Student: What is the starting design, and how does it sit on its target?

Tutor: It is a minibinder against the serine-protein kinase rsbW from Urinicoccus, possibly just one domain of that protein. All structures and outcomes here are computed, and no experiment supports them.

Target sequence: MNDFLSLSFPRKKDYIPVARLTTSYLASLKNLDLDTIEDLRMIVTEACNLSYFLQEDQGDISLKISLGKEEITFAISCPYPEKIKEDDGSLMSESIIRSLADDLDYRDSTMLIFKSIYTDQ

Starting binder sequence: MSELYQKGLLTVIKILMKHEKKLSEKFIKKVIKRFLKYLLRNPPTEEEVEKGVEEVKEEVEEVAEEESQ

Predicted complex (target, then binder):
Amino acid sequence: MNDFLSLSFPRKKDYIPVARLTTSYLASLKNLDLDTIEDLRMIVTEACNLSYFLQEDQGDISLKISLGKEEITFAISCPYPEKIKEDDGSLMSESIIRSLADDLDYRDSTMLIFKSIYTDQ
Amino acid sequence: MSELYQKGLLTVIKILMKHEKKLSEKFIKKVIKRFLKYLLRNPPTEEEVEKGVEEVKEEVEEVAEEESQ
């Protein structure tokens, strides 16, 4: 049984706080500790920053947050992942995500981010 | 995060990439996470950021050399 929320928003930094707040709320439903919530908030923030930069056209940013029993997954639009190494900001965002998450994968113009979570249920 | 802190973190990332073939992914993630948390929880002065970057550089080079033995 997996819960999820999907967000679609314009390519504007004004909407990144909404993604962060949504992540915080979903994490609170899983009774996660504060350090894990902080990590998840940073992950989604940097994922949005990276998507914002790489999506040079005017397309909307698509974000899906999936809650599994022991895992949270972020899926966010990322059409040009090969360009990440060419920009210091994108490289930093990806490196932060990789340091805080368990795994990161690119497919179908999407960045998939996986983070194991512990719940005391 | 200020431009100084971002520049320090980026410098650490580039140092790790220079030695990527000699370092484990686990070590790379650990160094980045540790330095990021340092910057966020104990906002250092500009001089402390520069010293912290240099200390990370020394640690990374030492570990890279040990792994290539």

Two binder helices lie on a mostly helical site. From helix 1, Q6, L9, I13 and M17 cover a patch formed by the target's L91, M92, S95 and I96, while L10 and K14 meet target D88. From helix 2, K29, I32, L36 and L40 rest along the target's R98, S99, L100, I96 and M42. The binder's K33, K37 and R41 form salt bridges with target D39 or D35.

Student: How does the first trial, I13→L/K33→Q in the binder, turn out?

Tutor: Predicted binding is much weaker, and the binder has no reliable placement. I13 had nestled against target L91, M92 and S95, where leucine's different branching may fit poorly. Glutamine also lacks the charge that paired K33 with target D39. Either substitution could be responsible.

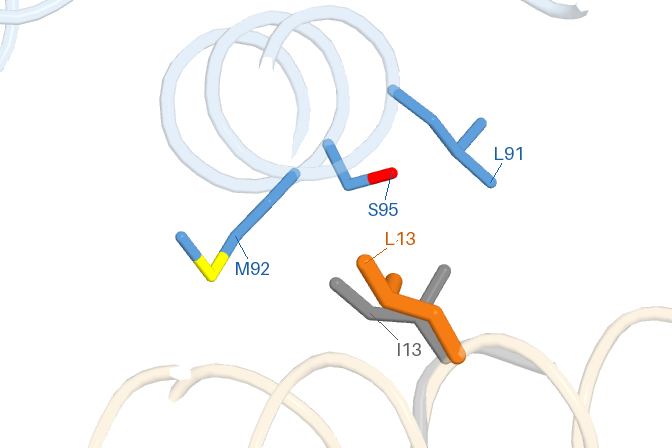
I13→L beside target L91, M92 and S95, laid onto the earlier pose, with the old side chain gray, the new one orange and target residues blue. Dashes in these pictures mark polar contacts in a single prediction; the text counts only contacts that most of the models share.

Student: What about L9→M/L36→K?

Tutor: Computed binding goes down sharply, again without a dependable pose. L9 had touched target M92 and I96, and L36 lay among target M42, I96 and L100. Methionine stays nonpolar, so the likelier culprit is the lysine, which brings a charge into greasy surroundings.

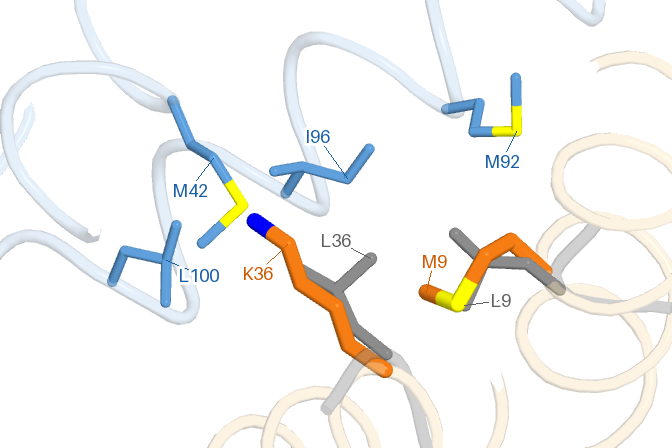
L9→M/L36→K superposed on the earlier pose, with target M42, M92, I96 and L100.

Student: And M17→Q/I32→T?

Tutor: This is superior by the score and becomes the best design so far. Q17 only grazes target L91, which M17 had leaned on, while T32 keeps the contact with target S99. A small polar side chain may suit that serine, though the gain cannot be assigned to one substitution.

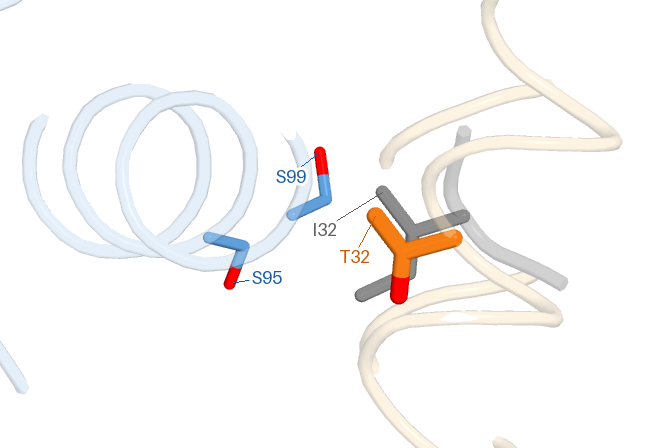
I32→T with target S95 and S99.

Student: From there, what does Q6→N/Q17→M do?

Tutor: The design is less likely to bind, by the model. N6 still touches target M92, and the restored methionine regains its contact with target L91. Either asparagine's shorter reach costs something or glutamine is preferable at 17. Restoring a contact is no guarantee of improvement.

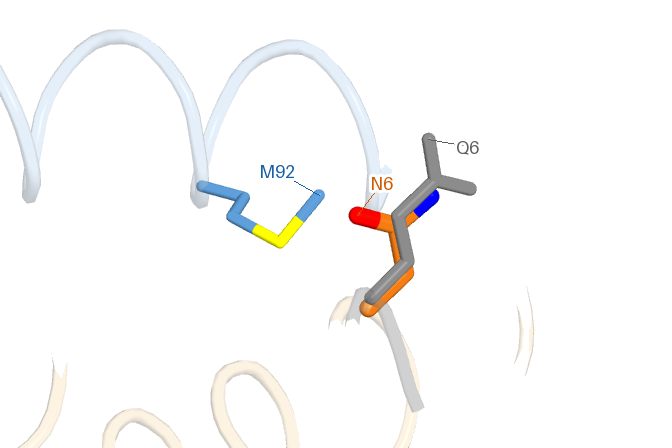
Q6→N with target M92.

Student: How does Y38→W/P43→G fare?

Tutor: Predicted binding is stronger, making this the best design so far, with M17→Q/I32→T retained. Neither position holds a steady contact with the target before or after, so contacts don't explain it. A larger ring in helix 2 and a flexible glycine in the following loop might change how the binder itself settles.

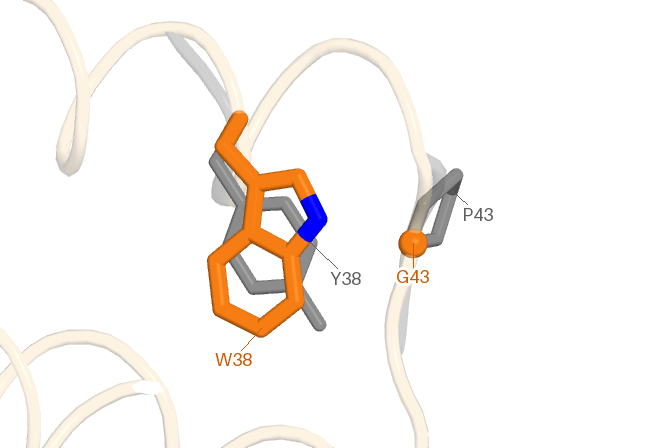
Y38→W/P43→G, with no target residue near enough to show.

Student: What happens with L9→M/L10→A?

Tutor: It is far inferior by the score. M9 keeps target M92 and I96, but A10 gives up target D88 and merely brushes M92. Elsewhere, binder Y5 gains a hydrogen bond to target E46 and K14 packs against target D88, while K29 loses its bond to target D102 and L36 loses target I96. Shrinking position 10 may let the binder shift.

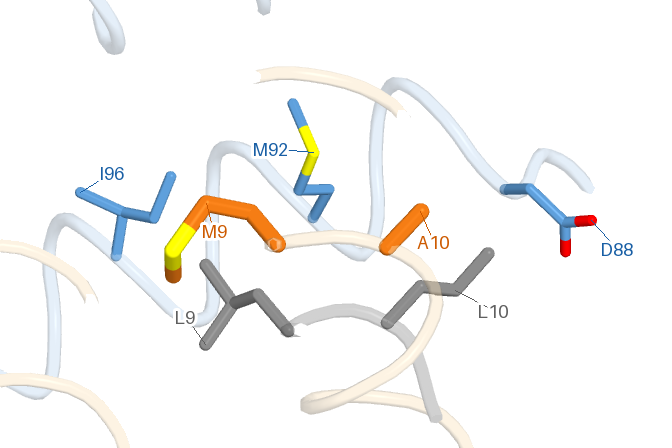
L9→M/L10→A with target D88, M92 and I96.

Student: What comes of M1→A/K14→Q?

Tutor: Computed binding drops a long way. M1, at the binder's tip, had only skimmed target M92, and alanine makes no lasting contact. K14 had a salt bridge with target D88, which neutral glutamine hardly reaches. That lost charge pair is the more plausible cause.

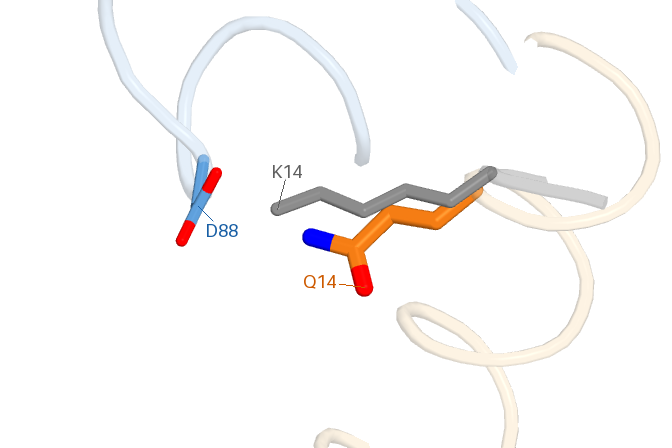
K14→Q with target D88.

Student: And L10→F/R41→A?

Tutor: By the model, it is much less likely to bind. F10 adds target M92 to its contact with D88, but the binder's K14 loses its salt bridge, perhaps crowded by the ring. Alanine also removes the bridges that R41 makes to target D35 and E38 in the best design so far. Both helices lose charge pairs.

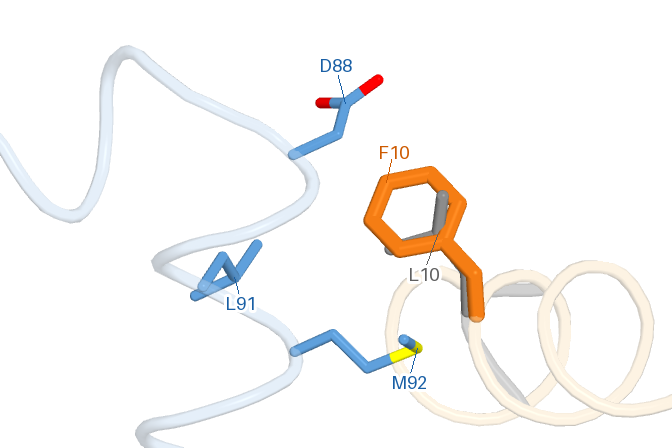
L10→F with target D88, L91 and M92.

Student: Where does K33→L/L40→Y lead?

Tutor: To much weaker predicted binding. By now K33 rests on target L100 without its earlier salt bridge. Leucine keeps that contact and adds target S99, but removes a positive charge near an acidic patch. Y40 loses the hold L40 had on target M42, possibly because its ring doesn't fit there.

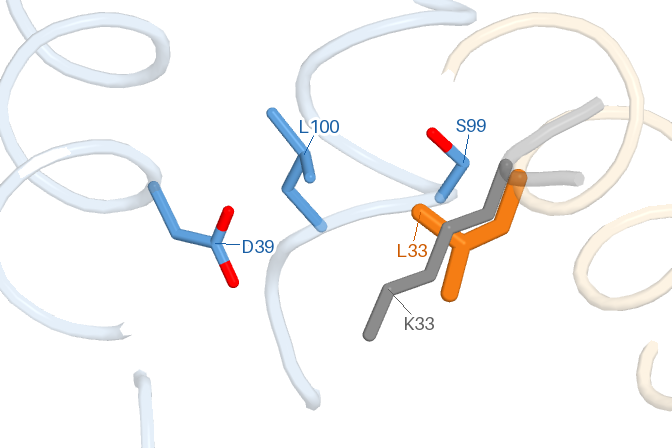
K33→L with target D39, S99 and L100.

Student: What about Q6→E/E25→V?

Tutor: It is about level by the score, so the best design so far stays. E6 lies against target M92 as glutamine did, suggesting that length matters more than charge there. V25 loses only a glancing contact with target R98.

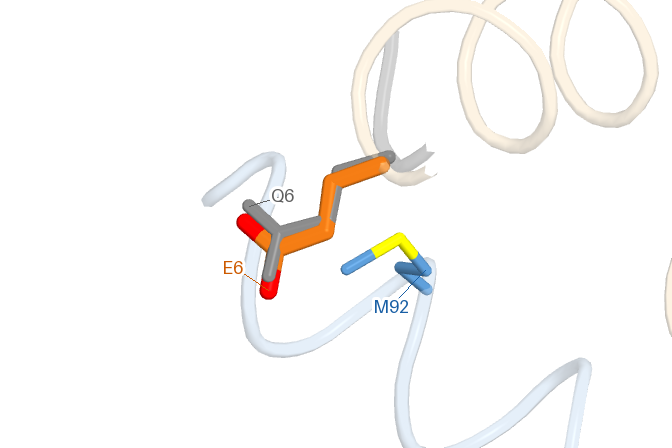
Q6→E with target M92.

Student: How does L10→Y/Q17→V do?

Tutor: Computed binding falls steeply, and no trustworthy pose emerges. Tyrosine puts another ring where L10 met target D88, possibly crowding the site as phenylalanine may have. Valine replaces a glutamine that lightly touched target K85 and L91, and it favors helices less, so it could contribute too.

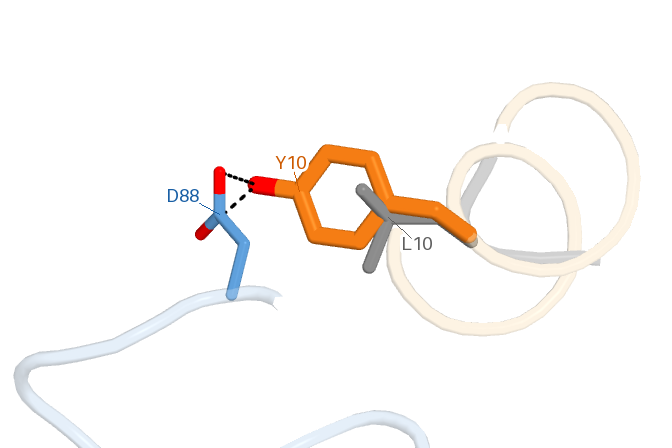
L10→Y with target D88.

Student: And Q17→Y/K37→E?

Tutor: This is greatly inferior by the score. Y17 trades faint contacts with target K85 and L91 for equally faint ones with S95 and R98. K37 had bridged target E38 and D39, whereas glutamate sets a negative charge close to D39. Attraction turning into repulsion probably explains much of the loss.

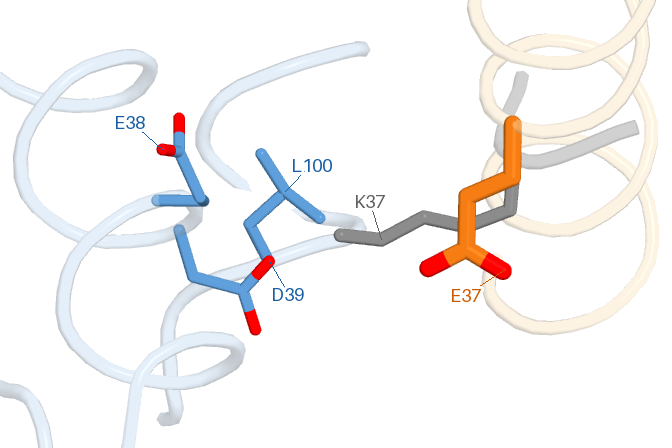
K37→E with target E38, D39 and L100.

Student: What is the result of L16→V/N42→G?

Tutor: Predicted binding is weaker. Neither binder position has a steady target contact, before or after. The binder's K29 gains a hydrogen bond to the backbone of target A101 and comes off R98. The contacts give no clear reason, though valine and glycine could both loosen their helices.

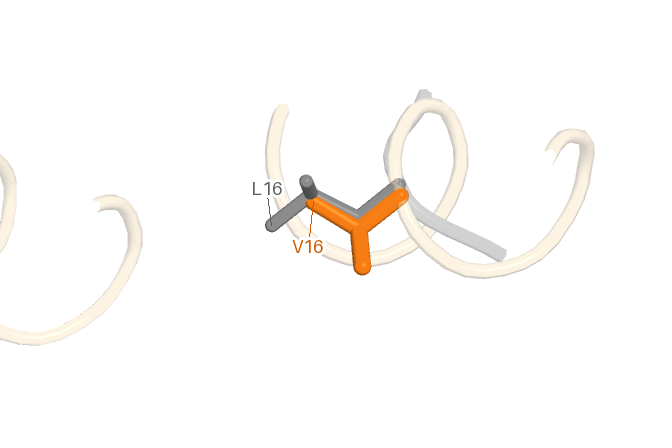
L16→V, with no target residue close enough to draw.

Student: What does L10→M/E25→Q give?

Tutor: Computed binding is essentially unchanged, and the pair is not carried forward. M10 keeps target D88 and also reaches L91, so a flexible side chain of about leucine's size seems acceptable. Q25 drops the slight touch on target R98, which again appears dispensable.

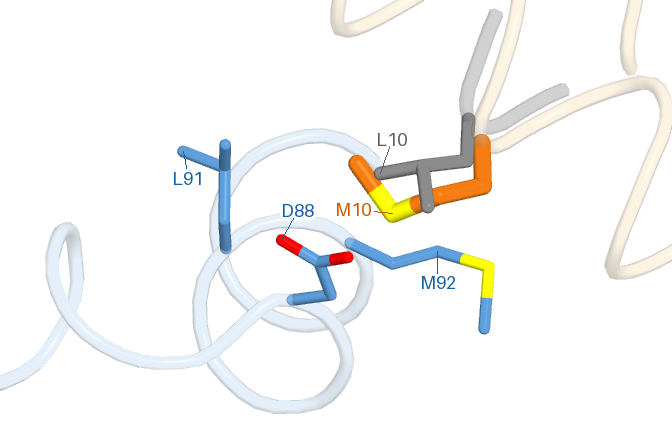
L10→M with target D88, L91 and M92.

Student: How about M1→D/L36→E?

Tutor: The model makes it far less likely to bind and cannot place it with confidence. M1 was marginal, while L36 sat among target M42, I96 and L100. With both lysine and glutamate accompanying large losses, that nonpolar cluster appears to reject either charge.

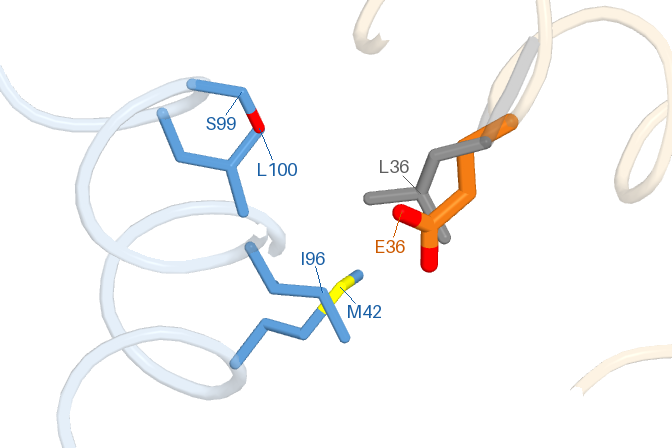
L36→E overlaid on the earlier pose, with target M42, I96, S99 and L100.

Student: What follows from K29→N/K33→E?

Tutor: Predicted binding is far weaker, with the pose left uncertain. K29 had stretched along target R98 and S99 and hydrogen-bonded to the backbone of D102, which asparagine may be too short to do. Replacing K33, which lay on target L100, with glutamate probably also brings like charges together near target D39.

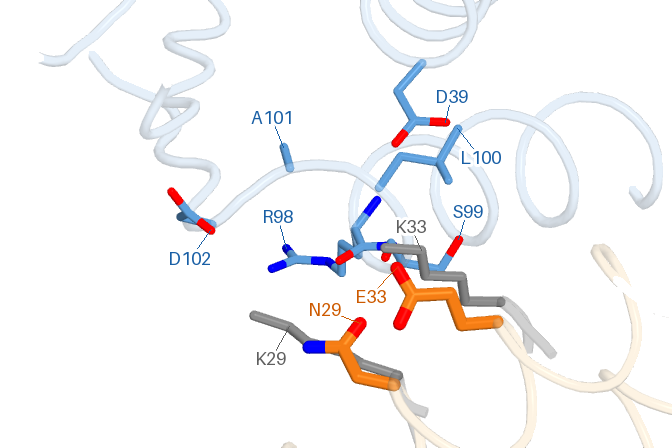
K29→N/K33→E laid onto the earlier pose, with target D39 and R98 through D102.

Student: And K29→D/K37→M?

Tutor: Computed binding goes down heavily. D29 keeps only target S99, losing R98 and the backbone bond. M37 swaps two salt bridges for light brushes with target D39, M42 and L100. The binder's Q17 settles onto target L91, but that evidently doesn't offset losing both lysines.

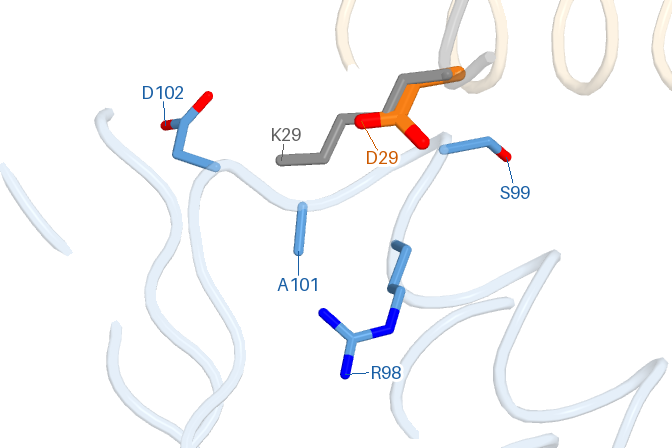
K29→D with target R98, S99, A101 and D102.

Student: What does K33→A/L40→D do?

Tutor: By the score it is markedly inferior, and it lacks a convincing pose. Alanine removes most of the side chain that covered target L100, and aspartate replaces the leucine on target M42 with a charge, near the target's acidic residues. Both could hurt.

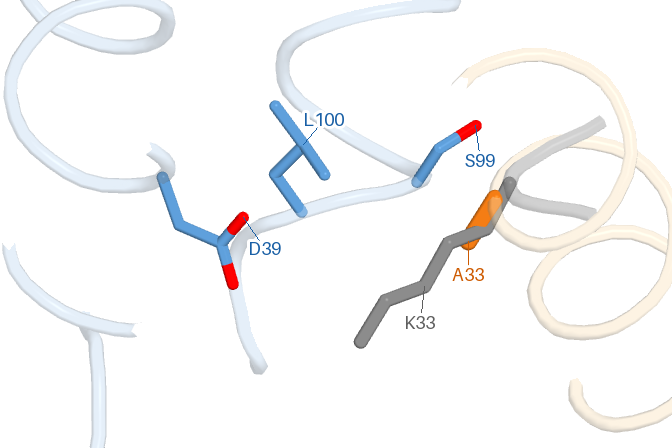
K33→A with target D39, S99 and L100.

Student: How does I13→A/E25→L turn out?

Tutor: It is much less likely to bind, by the model, with no settled placement. Position 25 tolerated valine and glutamine, so suspicion falls on alanine, which is probably too small to fill the space I13 occupied against target L91, M92 and S95.

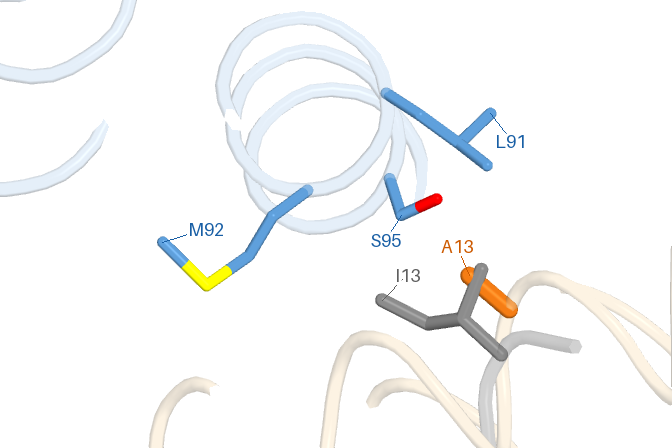
I13→A with target L91, M92 and S95.

Student: Which design is best overall?

Tutor: The one carrying M17→Q/I32→T/Y38→W/P43→G. It is far superior to the start by the score, and its interface is predicted with confidence.

Final binder sequence: MSELYQKGLLTVIKILQKHEKKLSEKFIKKVTKRFLKWLLRNGPTEEEVEKGVEEVKEEVEEVAEEESQ

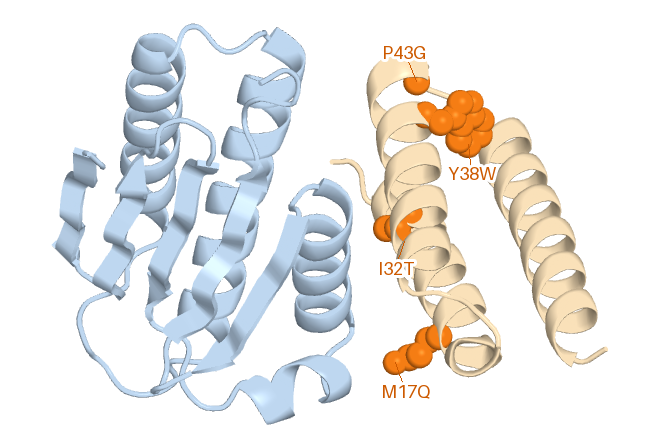
The final complex, with the target pale blue, the binder pale orange and side chains that differ from the start as orange spheres.

Student: So what does this target want from a binder?

Tutor: The substitutions all came in pairs, so individual preferences are inferences. The predictions favor a nonpolar center: isoleucine at binder position 13 against target L91 and M92, leucine at 9 against M92 and I96, and leucines at 36 and 40 over the patch around M42. Position 10 suits leucine or methionine.

Around that center, they favor long, positive binder side chains: K14 for target D88, K37 and R41 for target D35, E38 and D39, K29 for the backbone of target D102, and K33 over target L100. Glutamine or glutamate serves at binder position 6, and 25 is permissive. Q17 with T32, and W38 with G43, are worth keeping as pairs.

The predictions argue against charges at 36 or 40, rings at 10 or 40, alanine at 10 or 13, and neutral or acidic replacements for those positive residues.